On 60S ribosomal protein L23, this binder covers a patch of largely hydrophobic strands, bordered by loops and a helix. The binder is a 65-residue miniprotein that meets this surface with two helices. All structures and outcomes here are model predictions, so experiments might show something different.

Target sequence: MSKRGRAGSMGNKFRTTLGLCVGSVMNCADNTGAKNLYIISVKGIKGRLNKIPGATCGNMVMATVKKGKPELRKKVMPAVVVRQRRTWRRVDGGGYIYFEDNAGVIVNVKGDLKGSAISGPVAKECADLWPRIASAAGTVL

Starting binder: GLKEELDRLMAEFNMVVPQIVALKREGRRNGMTRDVARRLARKQARREELIAMMQRVLGAYEAQQ

The two are predicted to dock like this:
Amino acid sequence: MSKRGRAGSMGNKFRTTLGLCVGSVMNCADNTGAKNLYIISVKGIKGRLNKIPGATCGNMVMATVKKGKPELRKKVMPAVVVRQRRTWRRVDGGGYIYFEDNAGVIVNVKGDLKGSAISGPVAKECADLWPRIASAAGTVL
Amino acid sequence: GLKEELDRLMAEFNMVVPQIVALKREGRRNGMTRDVARRLARKQARREELIAMMQRVLGAYEAQQ
Repeated sequence: MSKRGRAGSMGNKFRTTLGLCVGSVMNCADNTGAKNLYIISVKGIKGRLNKIPGATCGNMVMATVKKGKPELRKKVMPAVVVRQRRTWRRVDGGGYIYFEDNAGVIVNVKGDLKGSAISGPVAKECADLWPRIASAAGTVL
Repeated sequence: GLKEELDRLMAEFNMVVPQIVALKREGRRNGMTRDVARRLARKQARREELIAMMQRVLGAYEAQQ
């Protein structure tokens, strides 16, 4: 009766490598007081054909705060993905890149940040799409 | 329902934003021709429509929560 019989959680680890989809949690990289963001929507118009609806750096998603200030946790808010662990091909053809975490920042529907600062790097693909995020980013990769 | 409508609007918004950026880049590289300017104006107008619709739908969705 060793702890070996309880090591059956390896299957769950493989599911976390599928990227950002509905039900995923990502870090909140801004200074609003939110610690993380639960993604509740991004479905492509052809979601079935894509098989795994998901978000990538630069996408706006709808999210709720799971950890953070109580005033933030009762609301559905737009957010933009600024970092992702899933490898992607750079748009300039310069190879592949990934970040160590998945992270987003809270915005309004116009793309204005709710916070004033972003912690950690922001993907260039995201900064190219969102001027307010680019202005608040300390590092763009 | 409202969530499905919000999902559809968000999907289109995520398509339109990069299209606007691509048209602005084309104008910088090759000059802002009448065709590029017309296409850019149309996409920018669509972006504003989507923002307004998403704001209404999001407000209604939150009111149900």

The binder's first helix runs from the target's I40–K43 loop, across M60 and M62, to L129 and W130. Its second helix meets the target's V76, P78, V109 and K110. Each design is made from the best design so far and compared with it.

## Design 1

What is the verdict on V17W, I51F, Q55V and L58Y: tighter, looser or the same?

Prediction: Much looser. In the starting binder, V17 rests against target L129 and W130, I51 and Q55 meet the target's V109–K110 loop, and L58 nestles among target M62, V76 and P78. Three new aromatic rings may crowd these sites, though the variant has no reliable bound structure to confirm it.

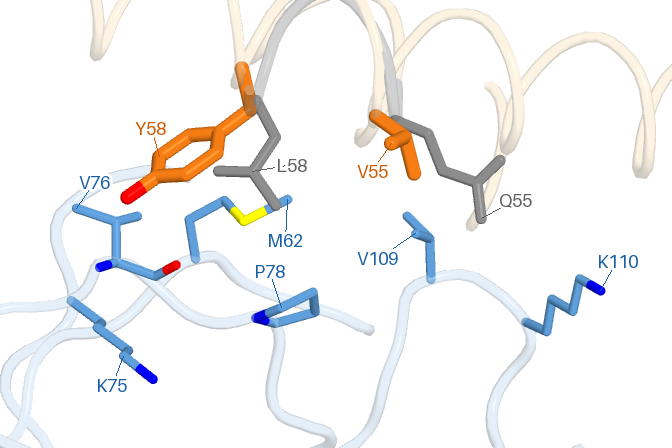
L58Y and Q55V overlaid on the earlier pose near target M62, V76 and V109, with old side chains gray, new ones orange and target residues blue. Throughout, dashed lines are the polar contacts of just the one model drawn; some don't hold up in repeat predictions, and the text doesn't count them.

## Design 2

What do D7E, A11D, V57L and A60E mean for target engagement?

Prediction: Probably far weaker engagement. Binder D7 lies against target K43, and A11 grazes target K43 and G44, while binder V57 and A60 make no lasting contact. The variant cannot be placed with confidence, and these sparse contacts don't explain the loss.

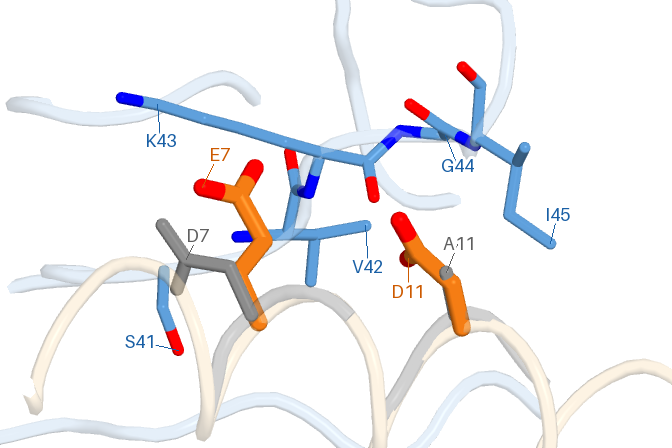
D7E and A11D overlaid on the earlier pose, beside target K43 and G44.

## Design 3

Which way do K3E, A11D, L50I and M54F shift affinity?

Prediction: Downward; affinity likely drops sharply. Binder K3 hydrogen-bonds to the backbone of target I40, M54 touches target V109, and binder L50 is off the interface. No convincing complex emerges after the swaps. A11D also appears in design 2, making it a suspect, but it is never tested alone.

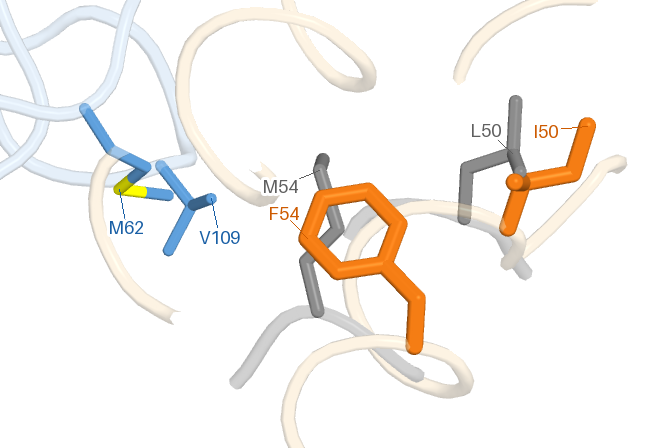
M54F and L50I on the earlier pose, with target M62 and V109.

## Design 4

Is the D7E variant a weaker or stronger partner for the target?

Prediction: Stronger, it appears. This first-helix side chain moves from target K43 to target S41. Glutamate keeps the negative charge and adds a methylene, so extra reach along the loop is the likely benefit. D7E is carried forward.

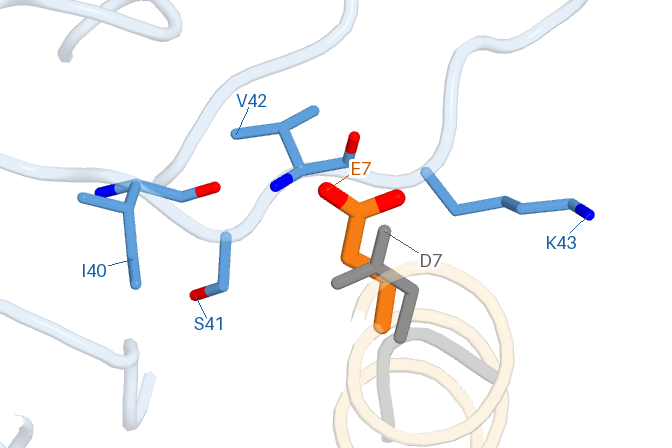
D7E beside the target's I40–K43 loop.

## Design 5

Up, down or flat: where does binding go after P18R and Q55E?

Prediction: Up. Binder P18 touches only target L129. Arginine keeps that contact and adds hydrogen bonds to target N59 and the backbone of C57. Removing a proline may also steady the first helix. Binder position 55 stays against target V109, so P18R looks the likelier contributor, though neither swap is isolated. Both are kept.

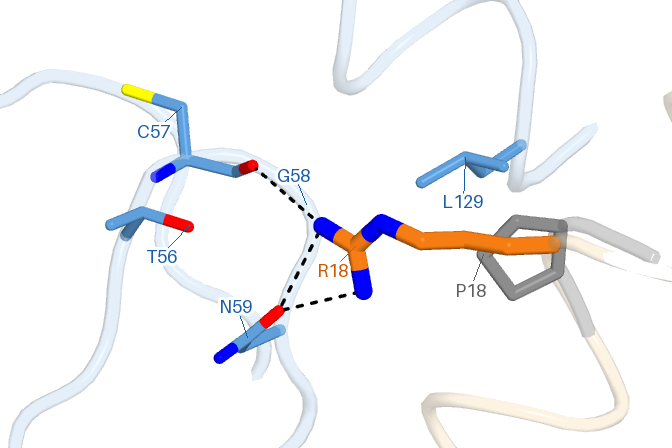
P18R with target C57, N59 and L129.

## Design 6

How does a binder with R25A and I51A compare with the best design so far?

Prediction: It probably underperforms. Binder R25 loses a salt bridge to target D128, and position 51 trades its contact with target K110 for a faint brush with V109. Alanine seems too short for these jobs, and either loss could account for the decline.

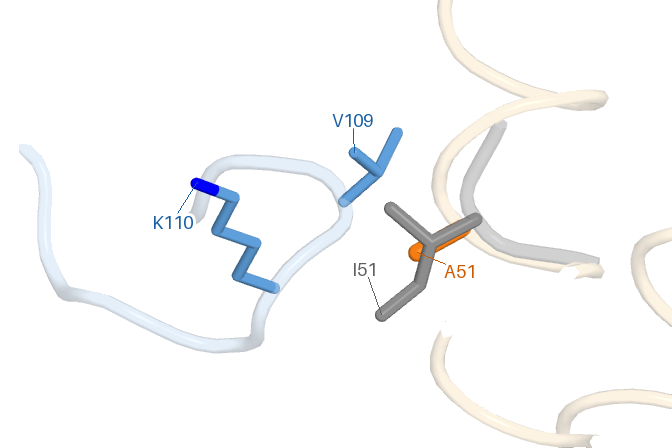
I51A next to target V109 and K110.

## Design 7

Tighter, looser or the same with L6R, N14Y, L58Q and E62F?

Prediction: Far looser. Binder L6 and L58 both lean on target M62, N14 hydrogen-bonds to the backbone of target M60, and E62 skims target V76. The variant's placement is uncertain, but polar replacements probably suit the greasy methionine poorly, and tyrosine is unlikely to reproduce asparagine's bond.

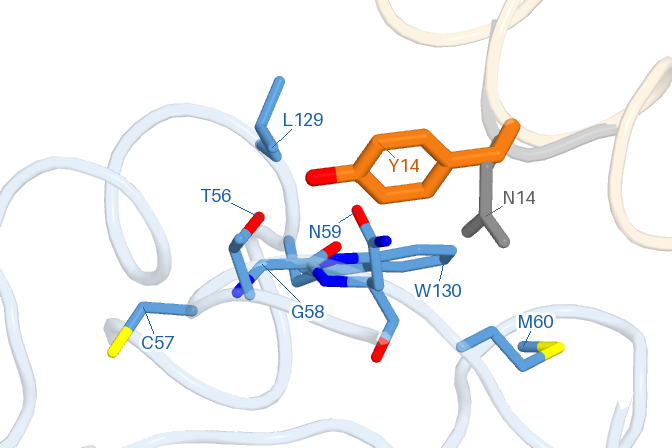
N14Y superimposed on the earlier pose, near target N59, M60 and W130.

## Design 8

What happens to engagement with K3Q, F13V, R47Y and E55R?

Prediction: It probably weakens greatly. Binder F13 covers target M60 and W130, and R47 bonds to the backbone of target K110. Binder K3 only grazes target I40, while E55 meets target V109. The new contacts are unreliable, but less hydrophobic cover and a missing hydrogen bond are plausible costs.

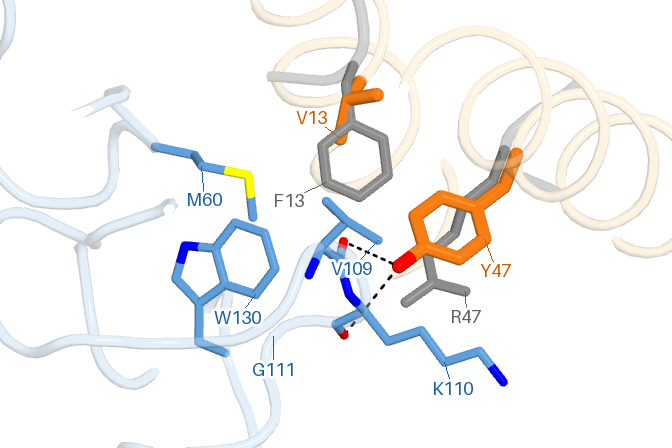
R47Y and F13V with target M60, K110 and W130.

## Design 9

In which direction do E7D, F13A, N14A and R47L move affinity?

Prediction: Steeply downward. E7D undoes an earlier gain, the alanines strip away side chains that meet target M60, and leucine's side chain cannot make binder R47's hydrogen bond to target K110. These losses may add up, although no dependable bound structure shows how.

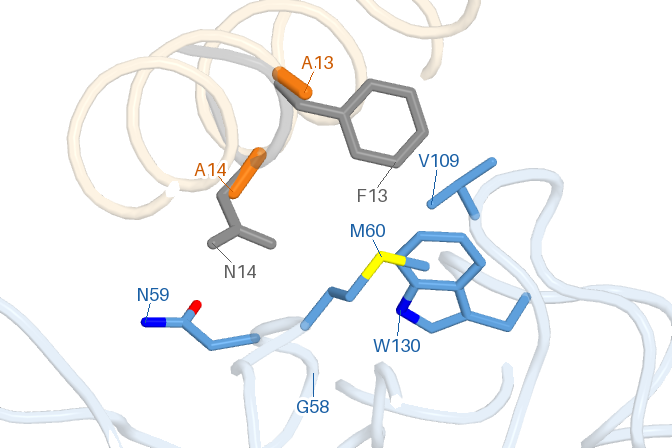
N14A and F13A on the earlier pose, with target N59, M60 and W130.

## Design 10

Do N14D and L58T make a weaker or stronger partner?

Prediction: Much weaker, it appears. Aspartate resembles binder N14 in shape but lacks its amide hydrogen-bond donor, which the backbone of target M60 may need. Threonine is shorter and more polar than binder L58, which contacts target M62. With no clear binding mode for the variant, both explanations remain inferences.

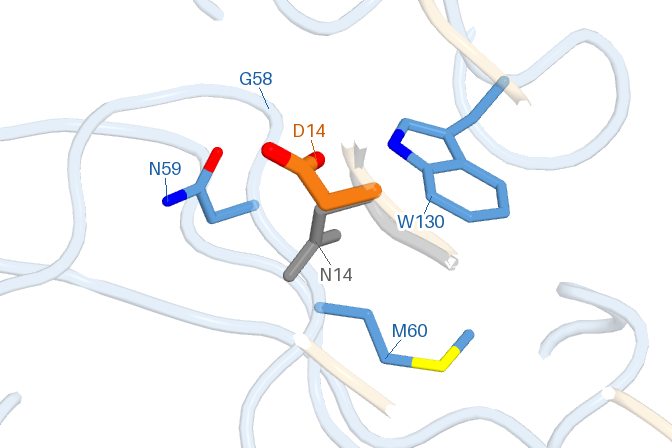
N14D overlaid on the earlier pose, beside target N59 and M60.

## Design 11

Is binding up, down or flat after E7L, A22E, V36I and M53E?

Prediction: Flat. In the best design so far, E7 lies along target S41 and K43; leucine instead reaches the target's hydrophobic V42 and M62, perhaps an even trade. The other three positions stay off the interface before and after. None of the swaps is kept here.

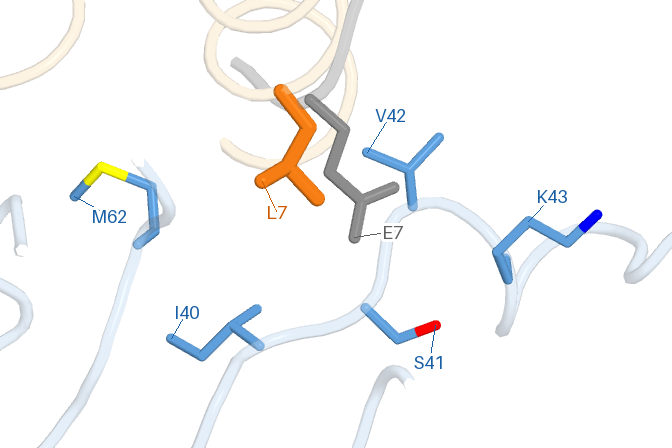
E7L among target S41, V42, K43 and M62.

## Design 12

How do K3S, E7R, R47K and L58M measure up against the best design so far?

Prediction: The variant probably falls far short. Binder position 3 loses its slight contact with target I40, R7 only brushes target V42, and K47 drops arginine's bond to target K110. Binder M58 keeps target M62 and adds P78, apparently without compensating. A positive charge near target K43 may also hurt.

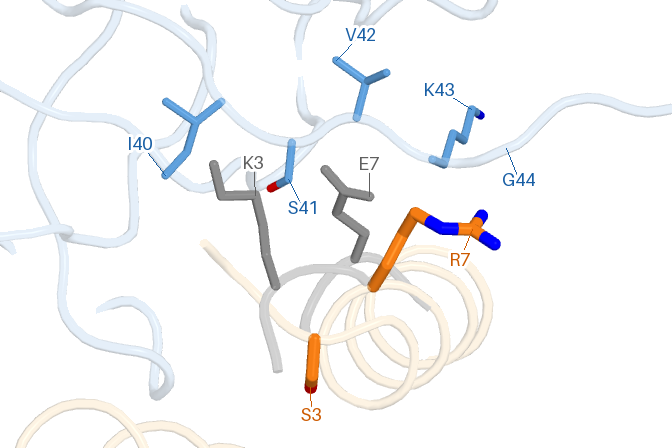
E7R and K3S along the target's I40–G44 stretch.

## Design 13

What is the call on L6M, E7A, N14S and R18V: tighter, looser or the same?

Prediction: Much looser. Binder S14 loses the bond to target M60, and V18 keeps target L129 but gives up the bonds to C57 and N59. Hydrophobic contacts persist or appear, with binder M6, A7 and M10 meeting target M62, V42 and P78, respectively. The missing hydrogen bonds therefore seem the likelier cause.

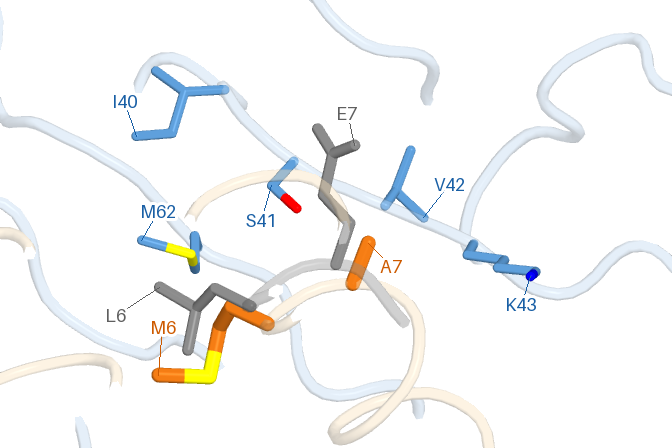
E7A and L6M with target V42 and M62.

## Design 14

What does N14T do to target engagement?

Prediction: Probably far weaker engagement. Asparagine sits against target N59 and M60 and bonds to the M60 backbone, whereas threonine only skims that strand. Binder R18 and R47 also lose their bonds to the backbones of target C57 and K110. One swap having such distant effects suggests that binder N14 helps seat both helices.

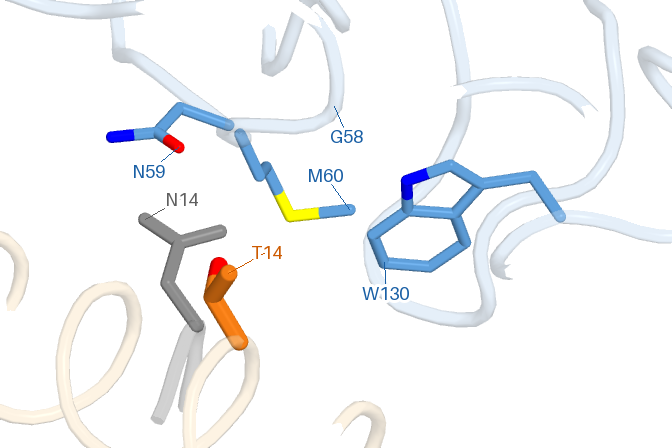
N14T facing target G58, N59 and M60.

## Design 15

Where do M10Q and I51E send affinity?

Prediction: Downward, likely by a lot. Binder M10 spans target M60, V61 and M62, and I51 lies against target K110. The variant finds no trustworthy placement. Burying a polar amide on that strand may be costly, and any attraction between the new glutamate and target K110 appears insufficient.

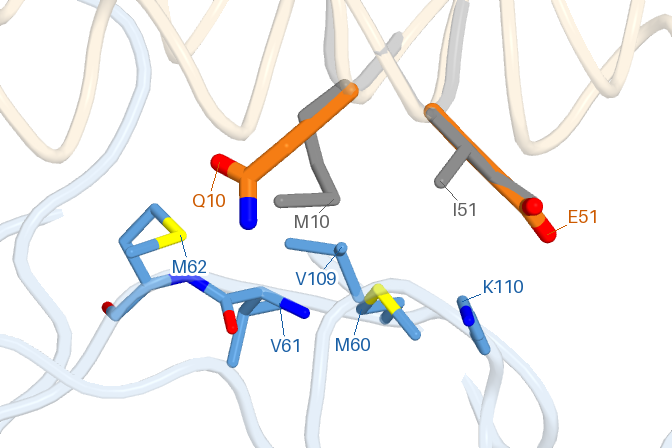
M10Q and I51E on the earlier pose, with target M60, M62 and K110.

## Design 16

Is the E4D variant a weaker or stronger partner?

Prediction: Apparently neither. Binder E4 hardly reaches target K43, and the shorter aspartate makes no lasting contact. With the charge preserved, there is probably little to lose. The binder retains E4.

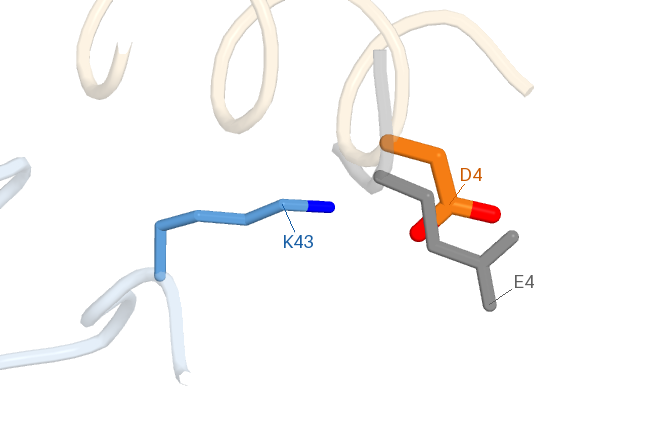
E4D near target K43.

## Design 17

Up, down or flat after E7L, M10V, F13L and E62Q?

Prediction: Up. Binder L7 keeps target S41 and exchanges K43 for V42 and M62. Binder Q62 turns a glancing touch on target V76 into close contact and a backbone hydrogen bond, and the binder's unchanged E4 now meets target V42.

The binder's smaller V10 and L13 let go of target V61 and W130, respectively, but stay on target M60, perhaps letting the helices settle differently. No single swap can take the credit, and E7L was part of a neutral set in design 11. All four are carried forward.

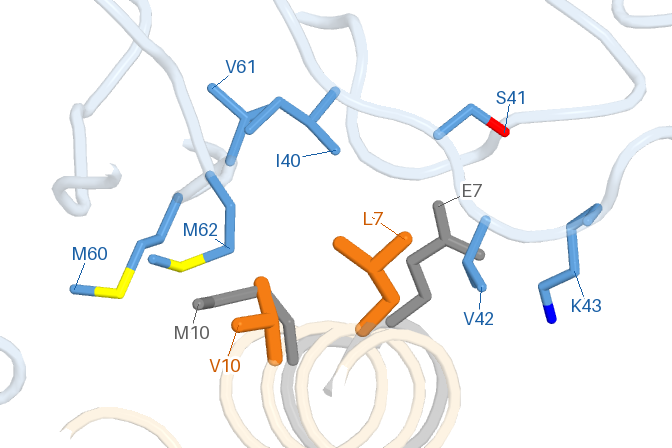
E7L and M10V with target S41, V42, M60 and M62.

## Design 18

How does a binder with N14F and E55Y fare against the best design so far?

Prediction: It probably underperforms badly. Phenylalanine's ring cannot make binder N14's hydrogen bond to target M60, and tyrosine adds bulk where binder E55 meets target V109. The bound arrangement is unresolved, but the result fits the other swaps at position 14.

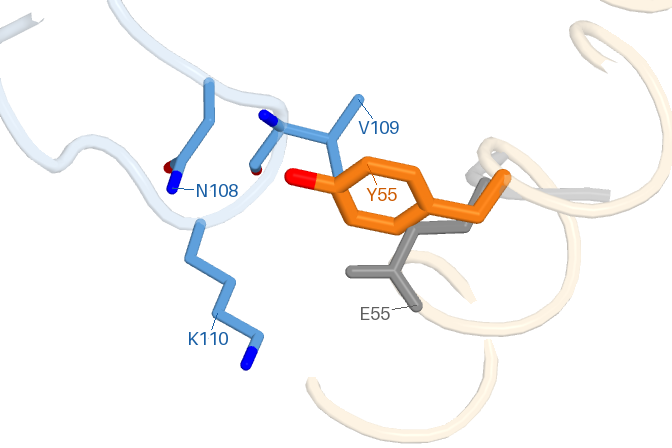
E55Y overlaid on the earlier pose, by target N108, V109 and K110.

## The best design and what the target wants

Design 17 is the best overall, and is predicted to bind far better than the starting binder. It differs from the start by D7L, M10V, F13L, P18R, Q55E and E62Q.

Final sequence: GLKEELLRLVAELNMVVRQIVALKREGRRNGMTRDVARRLARKQARREELIAMMERVLGAYQAQQ

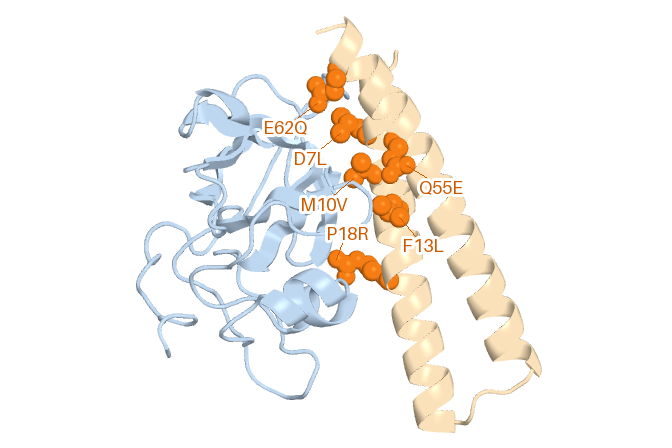
The whole final complex, with the target pale blue, the binder pale orange and side chains that differ from the start as orange spheres.

The predictions favor moderately sized hydrophobic side chains over the target's M60 and M62, supplied by binder L6, L7, V10, L13 and L58. Binder V17 and V21 extend that cover to target L129, while binder I51 and M54 meet the target's V109–K110 loop.

They also favor well-placed polar groups, many bonding to the target's backbone. The clearest case is asparagine at binder position 14, paired with target M60: every design that replaces it is predicted to be much weaker. Binder R18, R47 and Q62 bond to the backbones of target C57, K110 and V76, and binder R25 pairs with target D128, though the evidence for these comes from combined swaps.

The predictions argue against replacing binder N14 and, less directly, against shortening those arginines, putting polar groups over the target's methionines or adding several large rings to the interface. Binder positions 4, 22, 36 and 53 appear to tolerate the swaps tried.